Mutating an antibody Fv against a K-box domain-containing protein

The target is a K-box domain-containing protein from Aegilops tauschii subsp. strangulata.

Target sequence: MLVIPELEQEVKLQSESKSTRKELRHLRMERDSVEDTIHRLEWSLQFEDLTENEKGKLLSEHDNLLQKLKGIRCLLRDAQMQHHQKFHKVWGQLMKTGYQNSRFAHQVMYL

Starting Fv, numbered sequentially along each chain: VH: QVQLVQSGAEVKKPGASVKVSCKASGYSLTYYEMVWVRQAPGQGLEWMGDLNPRVGKAFYSENFKGRVTMTRDTSTSTVYMELSSLRSEDTAVYYCARFDDDDDALDHWGQGTLVTVSS VL: DIQMTQSPSSLSASVGDRVTITCQASQDIAKFLSWYQQKPGKAPKLLIYYTDNLEDGVPSRFSGSGSGQDYTLTISSLQPEDFATYYCLQLRFLPSTFGQGTKLEIK

All structures here are computed, and whether a mutation helps, hurts or preserves binding is likewise a prediction rather than a measurement.

Candidate 1 is VH D101E + VL R92N. VH Asp101 forms salt bridges with target Arg21 and Arg25, while VL Arg92 pairs with target Glu10 and makes a backbone hydrogen bond to Arg103. With these mutations, predicted binding weakens, and they are dropped. The complex cannot be placed reliably, so the new contacts are unknown. Losing the charge opposite Glu10 could be responsible, as could the longer acid.

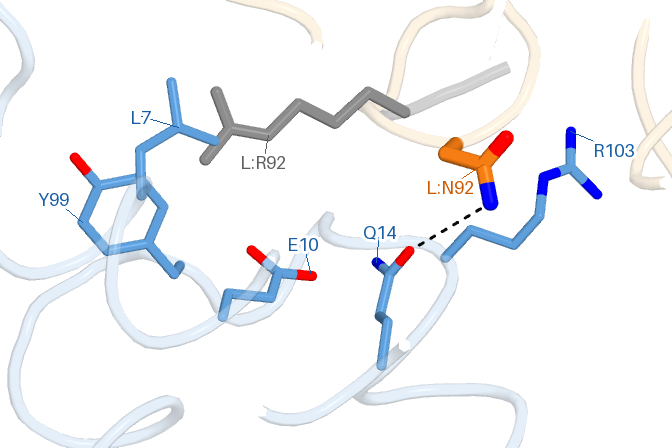
VL R92N near target Glu10, Gln14 and Arg103, with the old side chain gray, the new one orange and target residues blue. The close-ups each come from a single predicted structure, whose polar contacts are dashed; the description keeps to bonds found in a majority of the models.

Candidate 2 is VH F99Q + VL L91E. VH Phe99 rests against target Arg103, and the VL Leu91 backbone hydrogen-bonds to the same arginine. This variant is predicted to bind less strongly than the parent sequence, which stays. No dependable pose emerges. An acid near arginine sounds attractive, but replacing two hydrophobic side chains with polar ones may disrupt the pocket.

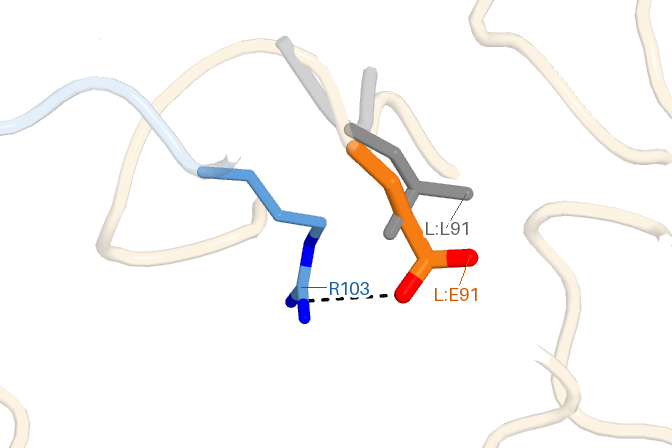
VL L91E beside target Arg103.

Candidate 3 is VH Y31H + VH F59L. VH Tyr31 lies against target Arg25, Arg28 and Met29 and hydrogen-bonds to Arg25 and Asp32; VH Phe59 touches target His106. Per the model, the pair probably does not alter affinity, so it is not kept. VH His31 preserves both hydrogen bonds and VH Leu59 still reaches His106, which may explain the tolerance. Packing on Arg25 goes, as does the VL Leu91 bond to target Arg103.

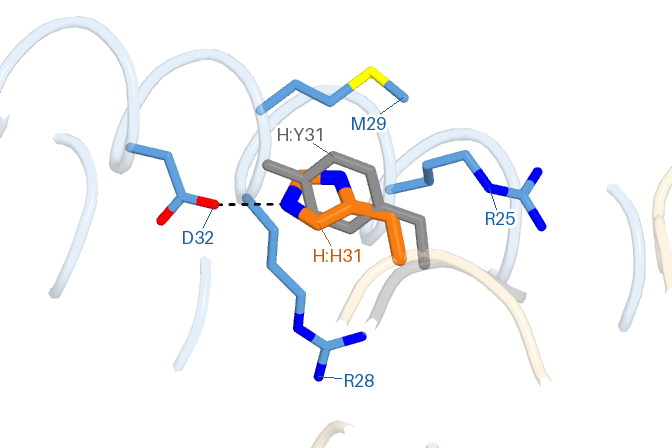
VH Y31H with target Arg25, Arg28, Met29 and Asp32.

Candidate 4 is VH F99D + VL F32Y + VL L91W. VH Phe99 and VL Leu91 both contact target Arg103, and VL Phe32 sits against target Gln14. The variant is modelled as an equally effective binder and is set aside. VH Asp99 forms a salt bridge with Arg103, VL Trp91 packs against it, and VL Tyr32 hydrogen-bonds to Gln14. However, the bonds from VL positions 91 and 96 to Arg103 disappear, so gains and losses may cancel.

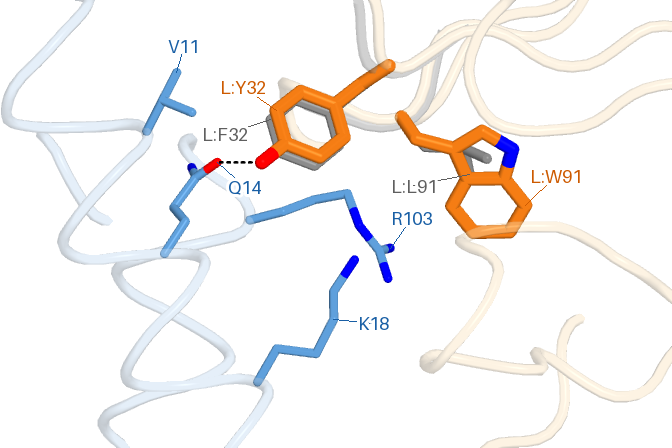
VL F32Y + VL L91W with target Gln14, Lys18 and Arg103.

Candidate 5 is VL L91H + VL F93Y. VL Leu91 bonds through its backbone to target Arg103, and VL Phe93 leans on target Asn101. Predicted binding suffers here, and the parent sequence stands. Without a trustworthy pose, there are no contacts to explain the loss or assign it to either mutation.

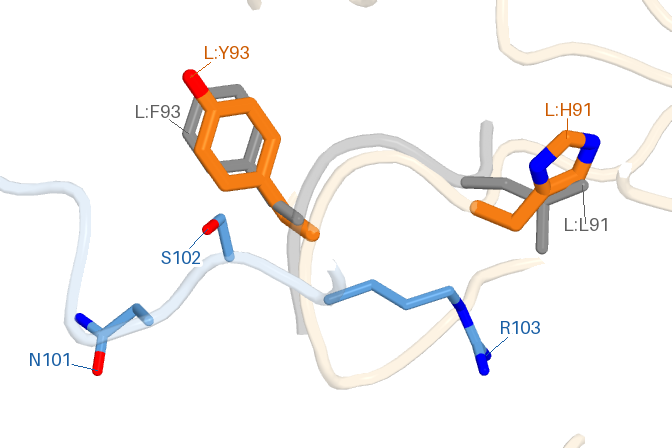
VL L91H + VL F93Y near target Asn101, Ser102 and Arg103.

Candidate 6 is VH D102N + VL I29V + VL F32Q. VH Asp102 has a salt bridge to target Arg25, VL Ile29 has no stable target contact, and VL Phe32 touches target Gln14. Adding these mutations should make binding tighter, and this becomes the parent sequence. VH Asn102 trades the salt bridge for packing on target Lys22, VL Gln32 hydrogen-bonds to Gln14, and VL Val29 stays off the target. Pairing two amides may suit this polar site, but the credit cannot be divided.

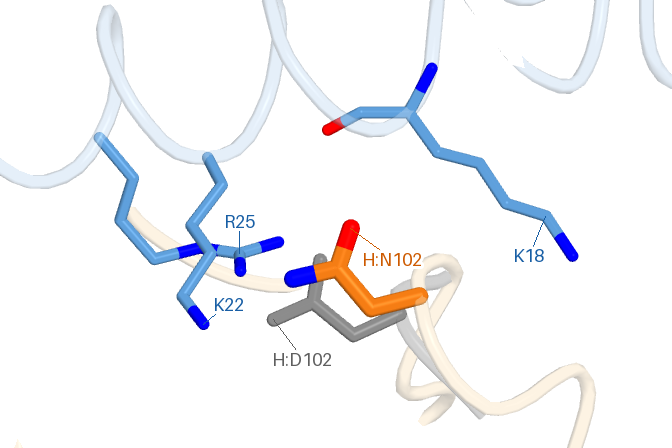
VH D102N with target Lys18, Lys22 and Arg25.

Candidate 7 is VH G56D + VH D100N. Neither VH Gly56 nor VH Asp100 touches the target consistently. With this pair, computed binding improves, and both are carried forward. The new residues make no lasting contact either, so any explanation is speculative. One possibility is less charge repulsion within the aspartate-rich CDR-H3.

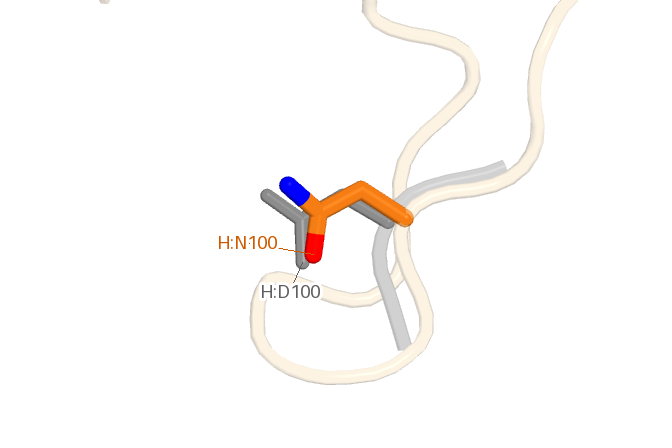
VH D100N, with no target residue close enough to draw.

Candidate 8 is VH L29V, at a CDR-H1 leucine that has no regular contact with the target. The variant is predicted to bind more strongly than the parent sequence and replaces it. The valine also stays out of the interface, but nearby VH Tyr31 now packs against target Asp32. The smaller side chain may let the loop settle differently.

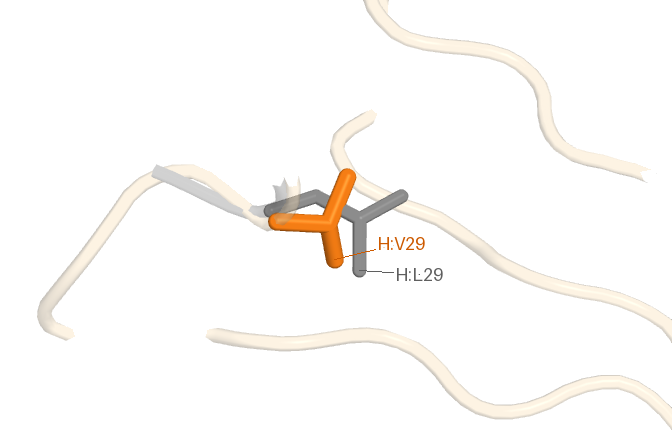
VH L29V, with no target residue near enough to show.

Candidate 9 is VL F93L + VL L94Y. In the current parent sequence, VL Phe93 only grazes target residues 101 to 103. VL Leu94 packs on target Arg103 and His106 and shares a backbone hydrogen bond with Asn101. The model suggests affinity is probably unchanged, so neither is kept. VL Leu93 touches target Ser102, and VL Tyr94 retains the old contacts while adding a hydrogen bond to Arg103. Loss of the VH Glu33 salt bridge to that arginine may offset these and other gains.

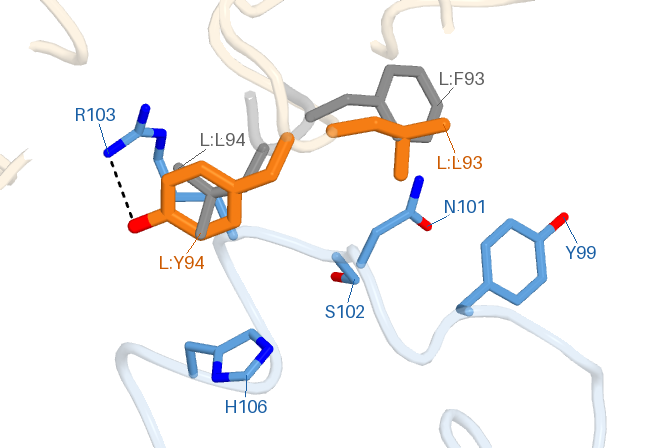
VL F93L + VL L94Y with target Asn101, Ser102, Arg103 and His106.

Candidate 10 is VH N52D + VH R54Y + VH N102D. VH Asn52 brushes target Tyr110. VH Arg54 lies against target Arg28, despite their like charges, and hydrogen-bonds to the backbone of target Tyr110 and Leu111. VH Asn102 by now bonds to target Arg25 and the Lys18 backbone. The variant is a much weaker binder in the prediction and is discarded. VH Tyr54 hydrogen-bonds to Arg28, VH Asp102 restores the Arg25 salt bridge, and VH Asp52 still barely meets Tyr110. The bonds to the target backbone are lost at both sites, which plausibly outweighs the better charge matching.

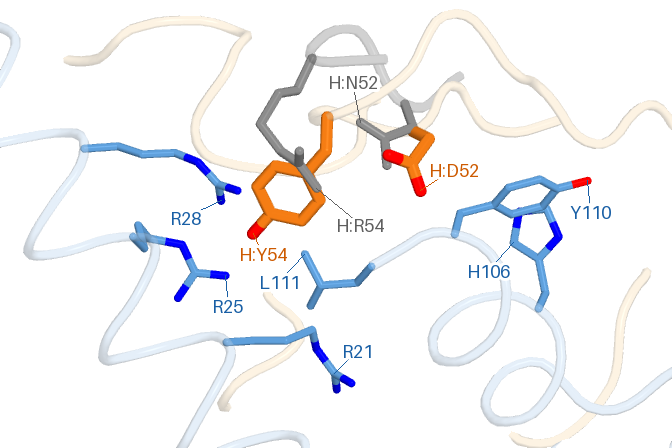
VH N52D + VH R54Y with target Arg28, Tyr110 and Leu111.

Candidate 11 is VH R54Q alone, replacing the arginine that sits by target Arg28 and bonds to the Tyr110 and Leu111 backbone. Binding suffers in the model, so the arginine stays. Glutamine still packs on Arg28 and removes the like-charge pairing, but it makes neither backbone bond. Arginine's reach and hydrogen-bond donors seem worth more than the repulsion costs.

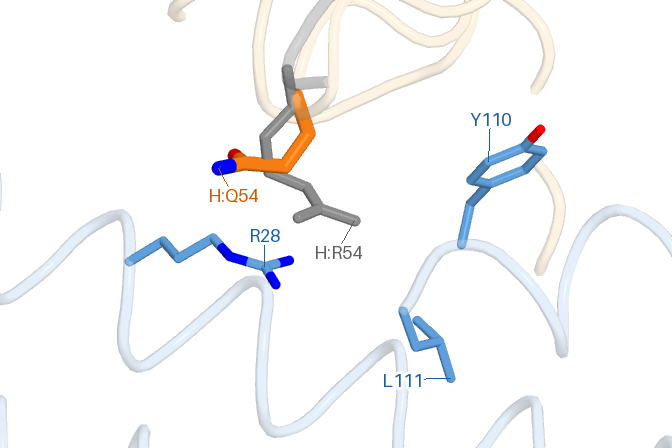
VH R54Q with target Arg28, Tyr110 and Leu111.

Candidate 12 is VH Y32R + VH N102H + VL L94D. VH Tyr32 rests on target Arg25, VH Asn102 bonds to target Lys18 and Arg25, and VL Leu94 contacts target Asn101, Arg103 and His106. These mutations are expected to make binding weaker and are not adopted. VH Arg32 puts positive charge beside Arg25, and VH His102 loses both hydrogen bonds. VL Asp94 gains a salt bridge to Arg103, but VH Glu33 and VH Phe99 lose their contacts with it. Any of these could contribute.

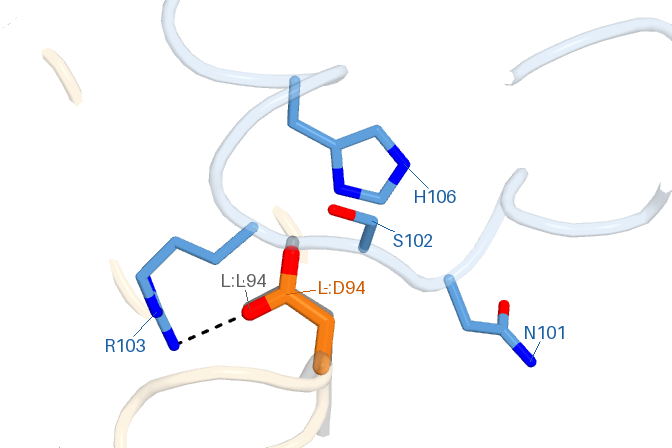
VL L94D with target Asn101, Arg103 and His106.

Candidate 13 is VH R54Y + VH N102D, replacing residues that bond to the target backbone at Tyr110 and Leu111, and at Lys18, respectively. With this pair, modelled binding weakens, and the parent sequence remains. VH Tyr54 merely packs on target Arg28, and the salt bridge from VH Asp102 to target Arg25 apparently cannot make up for the missing bonds. The drop is smaller than in candidate 10, suggesting that VH N52D adds a cost there.

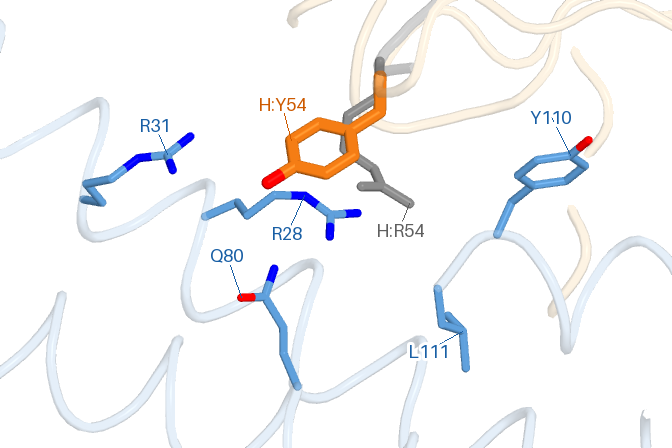
VH R54Y with target Arg28, Tyr110 and Leu111.

Candidate 14 is VL F93L alone, where the phenylalanine skims target Asn101, Ser102 and Arg103. The variant is computed to bind about as strongly as the parent sequence and is not retained. Leucine packs on Ser102, so the aromatic ring seems dispensable. VH Tyr31 also stops packing on target Asp32 without an evident penalty, which cautions against crediting that contact for candidate 8.

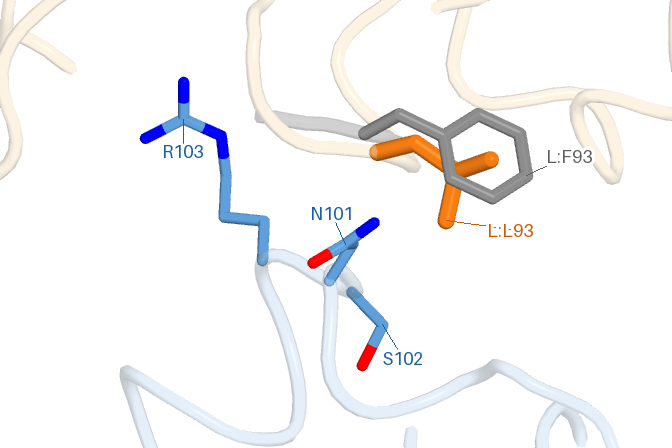
VL F93L with target Asn101, Ser102 and Arg103.

Candidate 15 is VH K57L + VH N102S + VL F93Y. VH Lys57 lies against target Tyr110, VH Asn102 bonds to target Lys18 and Arg25, and VL Phe93 makes only glancing contact. Per the model, this set probably lowers affinity, so it is dropped. VH Leu57 and VL Tyr93 contact the target much as their predecessors do, while VH Ser102 keeps only the Arg25 bond. Serine may be too short to reach the Lys18 backbone, though its effect is not isolated.

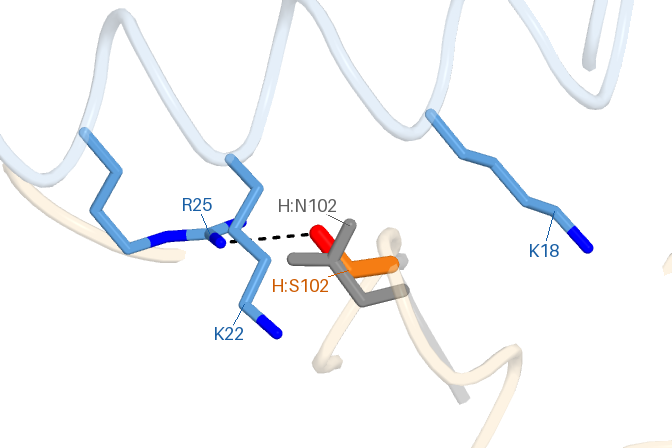
VH N102S with target Lys18, Lys22 and Arg25.

Candidate 16 is VH N52D + VH F59L. VH Asn52 lightly touches target Tyr110, and VH Phe59 packs on target His106. The variant is a weaker predicted binder and is not kept. Neither new residue holds a target contact. VH Leu59 does reach His106 in candidate 3, so the trouble may lie with VH Asp52 or with the changed background.

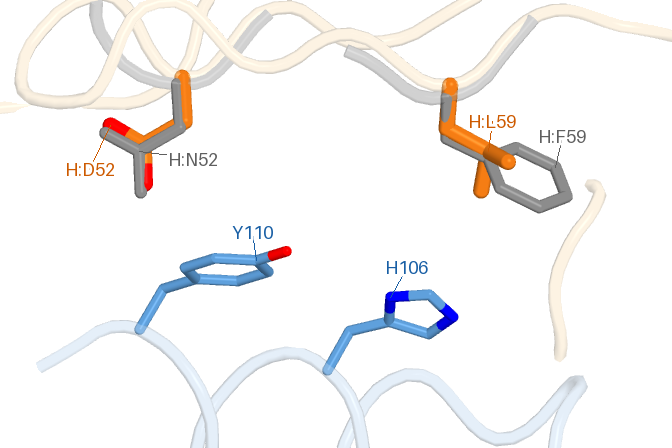
VH N52D + VH F59L near target His106 and Tyr110.

Candidate 17 is VL Y50M, at a tyrosine that just reaches target Lys18. Predicted binding is essentially unaffected, and the parent sequence stays. Methionine makes the same marginal contact, so this position probably contributes little with either side chain.

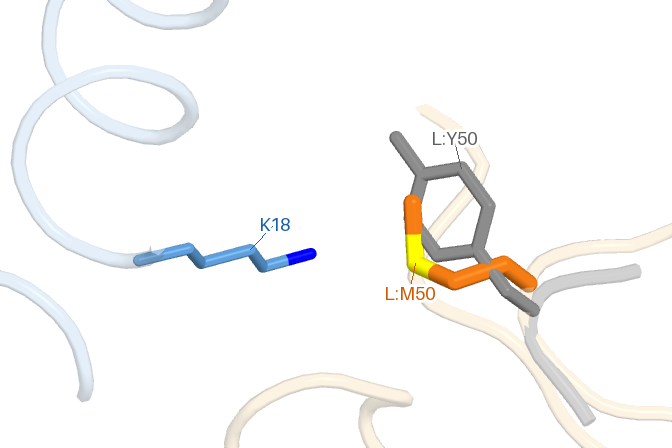
VL Y50M beside target Lys18.

The best design is candidate 8, carrying VH L29V + G56D + D100N + D102N and VL I29V + F32Q. Its predicted binding is far better than that of the starting Fv, with moderate confidence in the modelled interface.

Final sequence: VH: QVQLVQSGAEVKKPGASVKVSCKASGYSVTYYEMVWVRQAPGQGLEWMGDLNPRVDKAFYSENFKGRVTMTRDTSTSTVYMELSSLRSEDTAVYYCARFNDNDDALDHWGQGTLVTVSS VL: DIQMTQSPSSLSASVGDRVTITCQASQDVAKQLSWYQQKPGKAPKLLIYYTDNLEDGVPSRFSGSGSGQDYTLTISSLQPEDFATYYCLQLRFLPSTFGQGTKLEIK

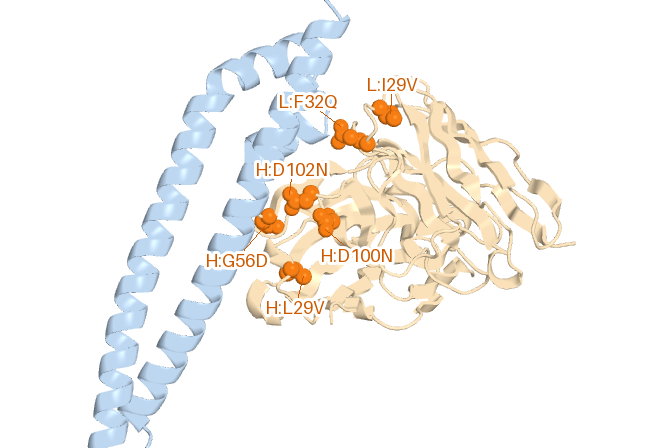
The final complex, with the target pale blue, the binder pale orange and side chains that differ from the start as orange spheres.

The predictions favor a binder that surrounds target Arg103 with acids (VH Glu33 and Asp50), hydrophobic packing (VH Phe99 and VL Leu94) and hydrogen bonds from VL Leu91, Arg92 and Ser96. On the target's basic helix, they favor acids at VH 101 and 104 for Arg21, Arg25 and Lys18, with a neutral asparagine at VH 102. Rings at VH 31 and 32 pack against this helix, while VL Arg92 and Gln32 complement target Glu10 and Gln14.

At the target's C-terminal end, the clearest preference is for arginine at VH 54 to bond to the backbone, with VH Val55, Lys57 and Phe59 packing on target Tyr110 and His106. Noncontacting loop positions also deserve attention, particularly valine at VH 29.

The models argue against giving up bonds to the target backbone for tidier charge pairing, and new partners for target Arg103 bring no predicted gain when they displace existing ones. Aspartate at VH 52, arginine at VH 32 and glutamate or histidine at VL 91 also look risky, although each appears only alongside other mutations.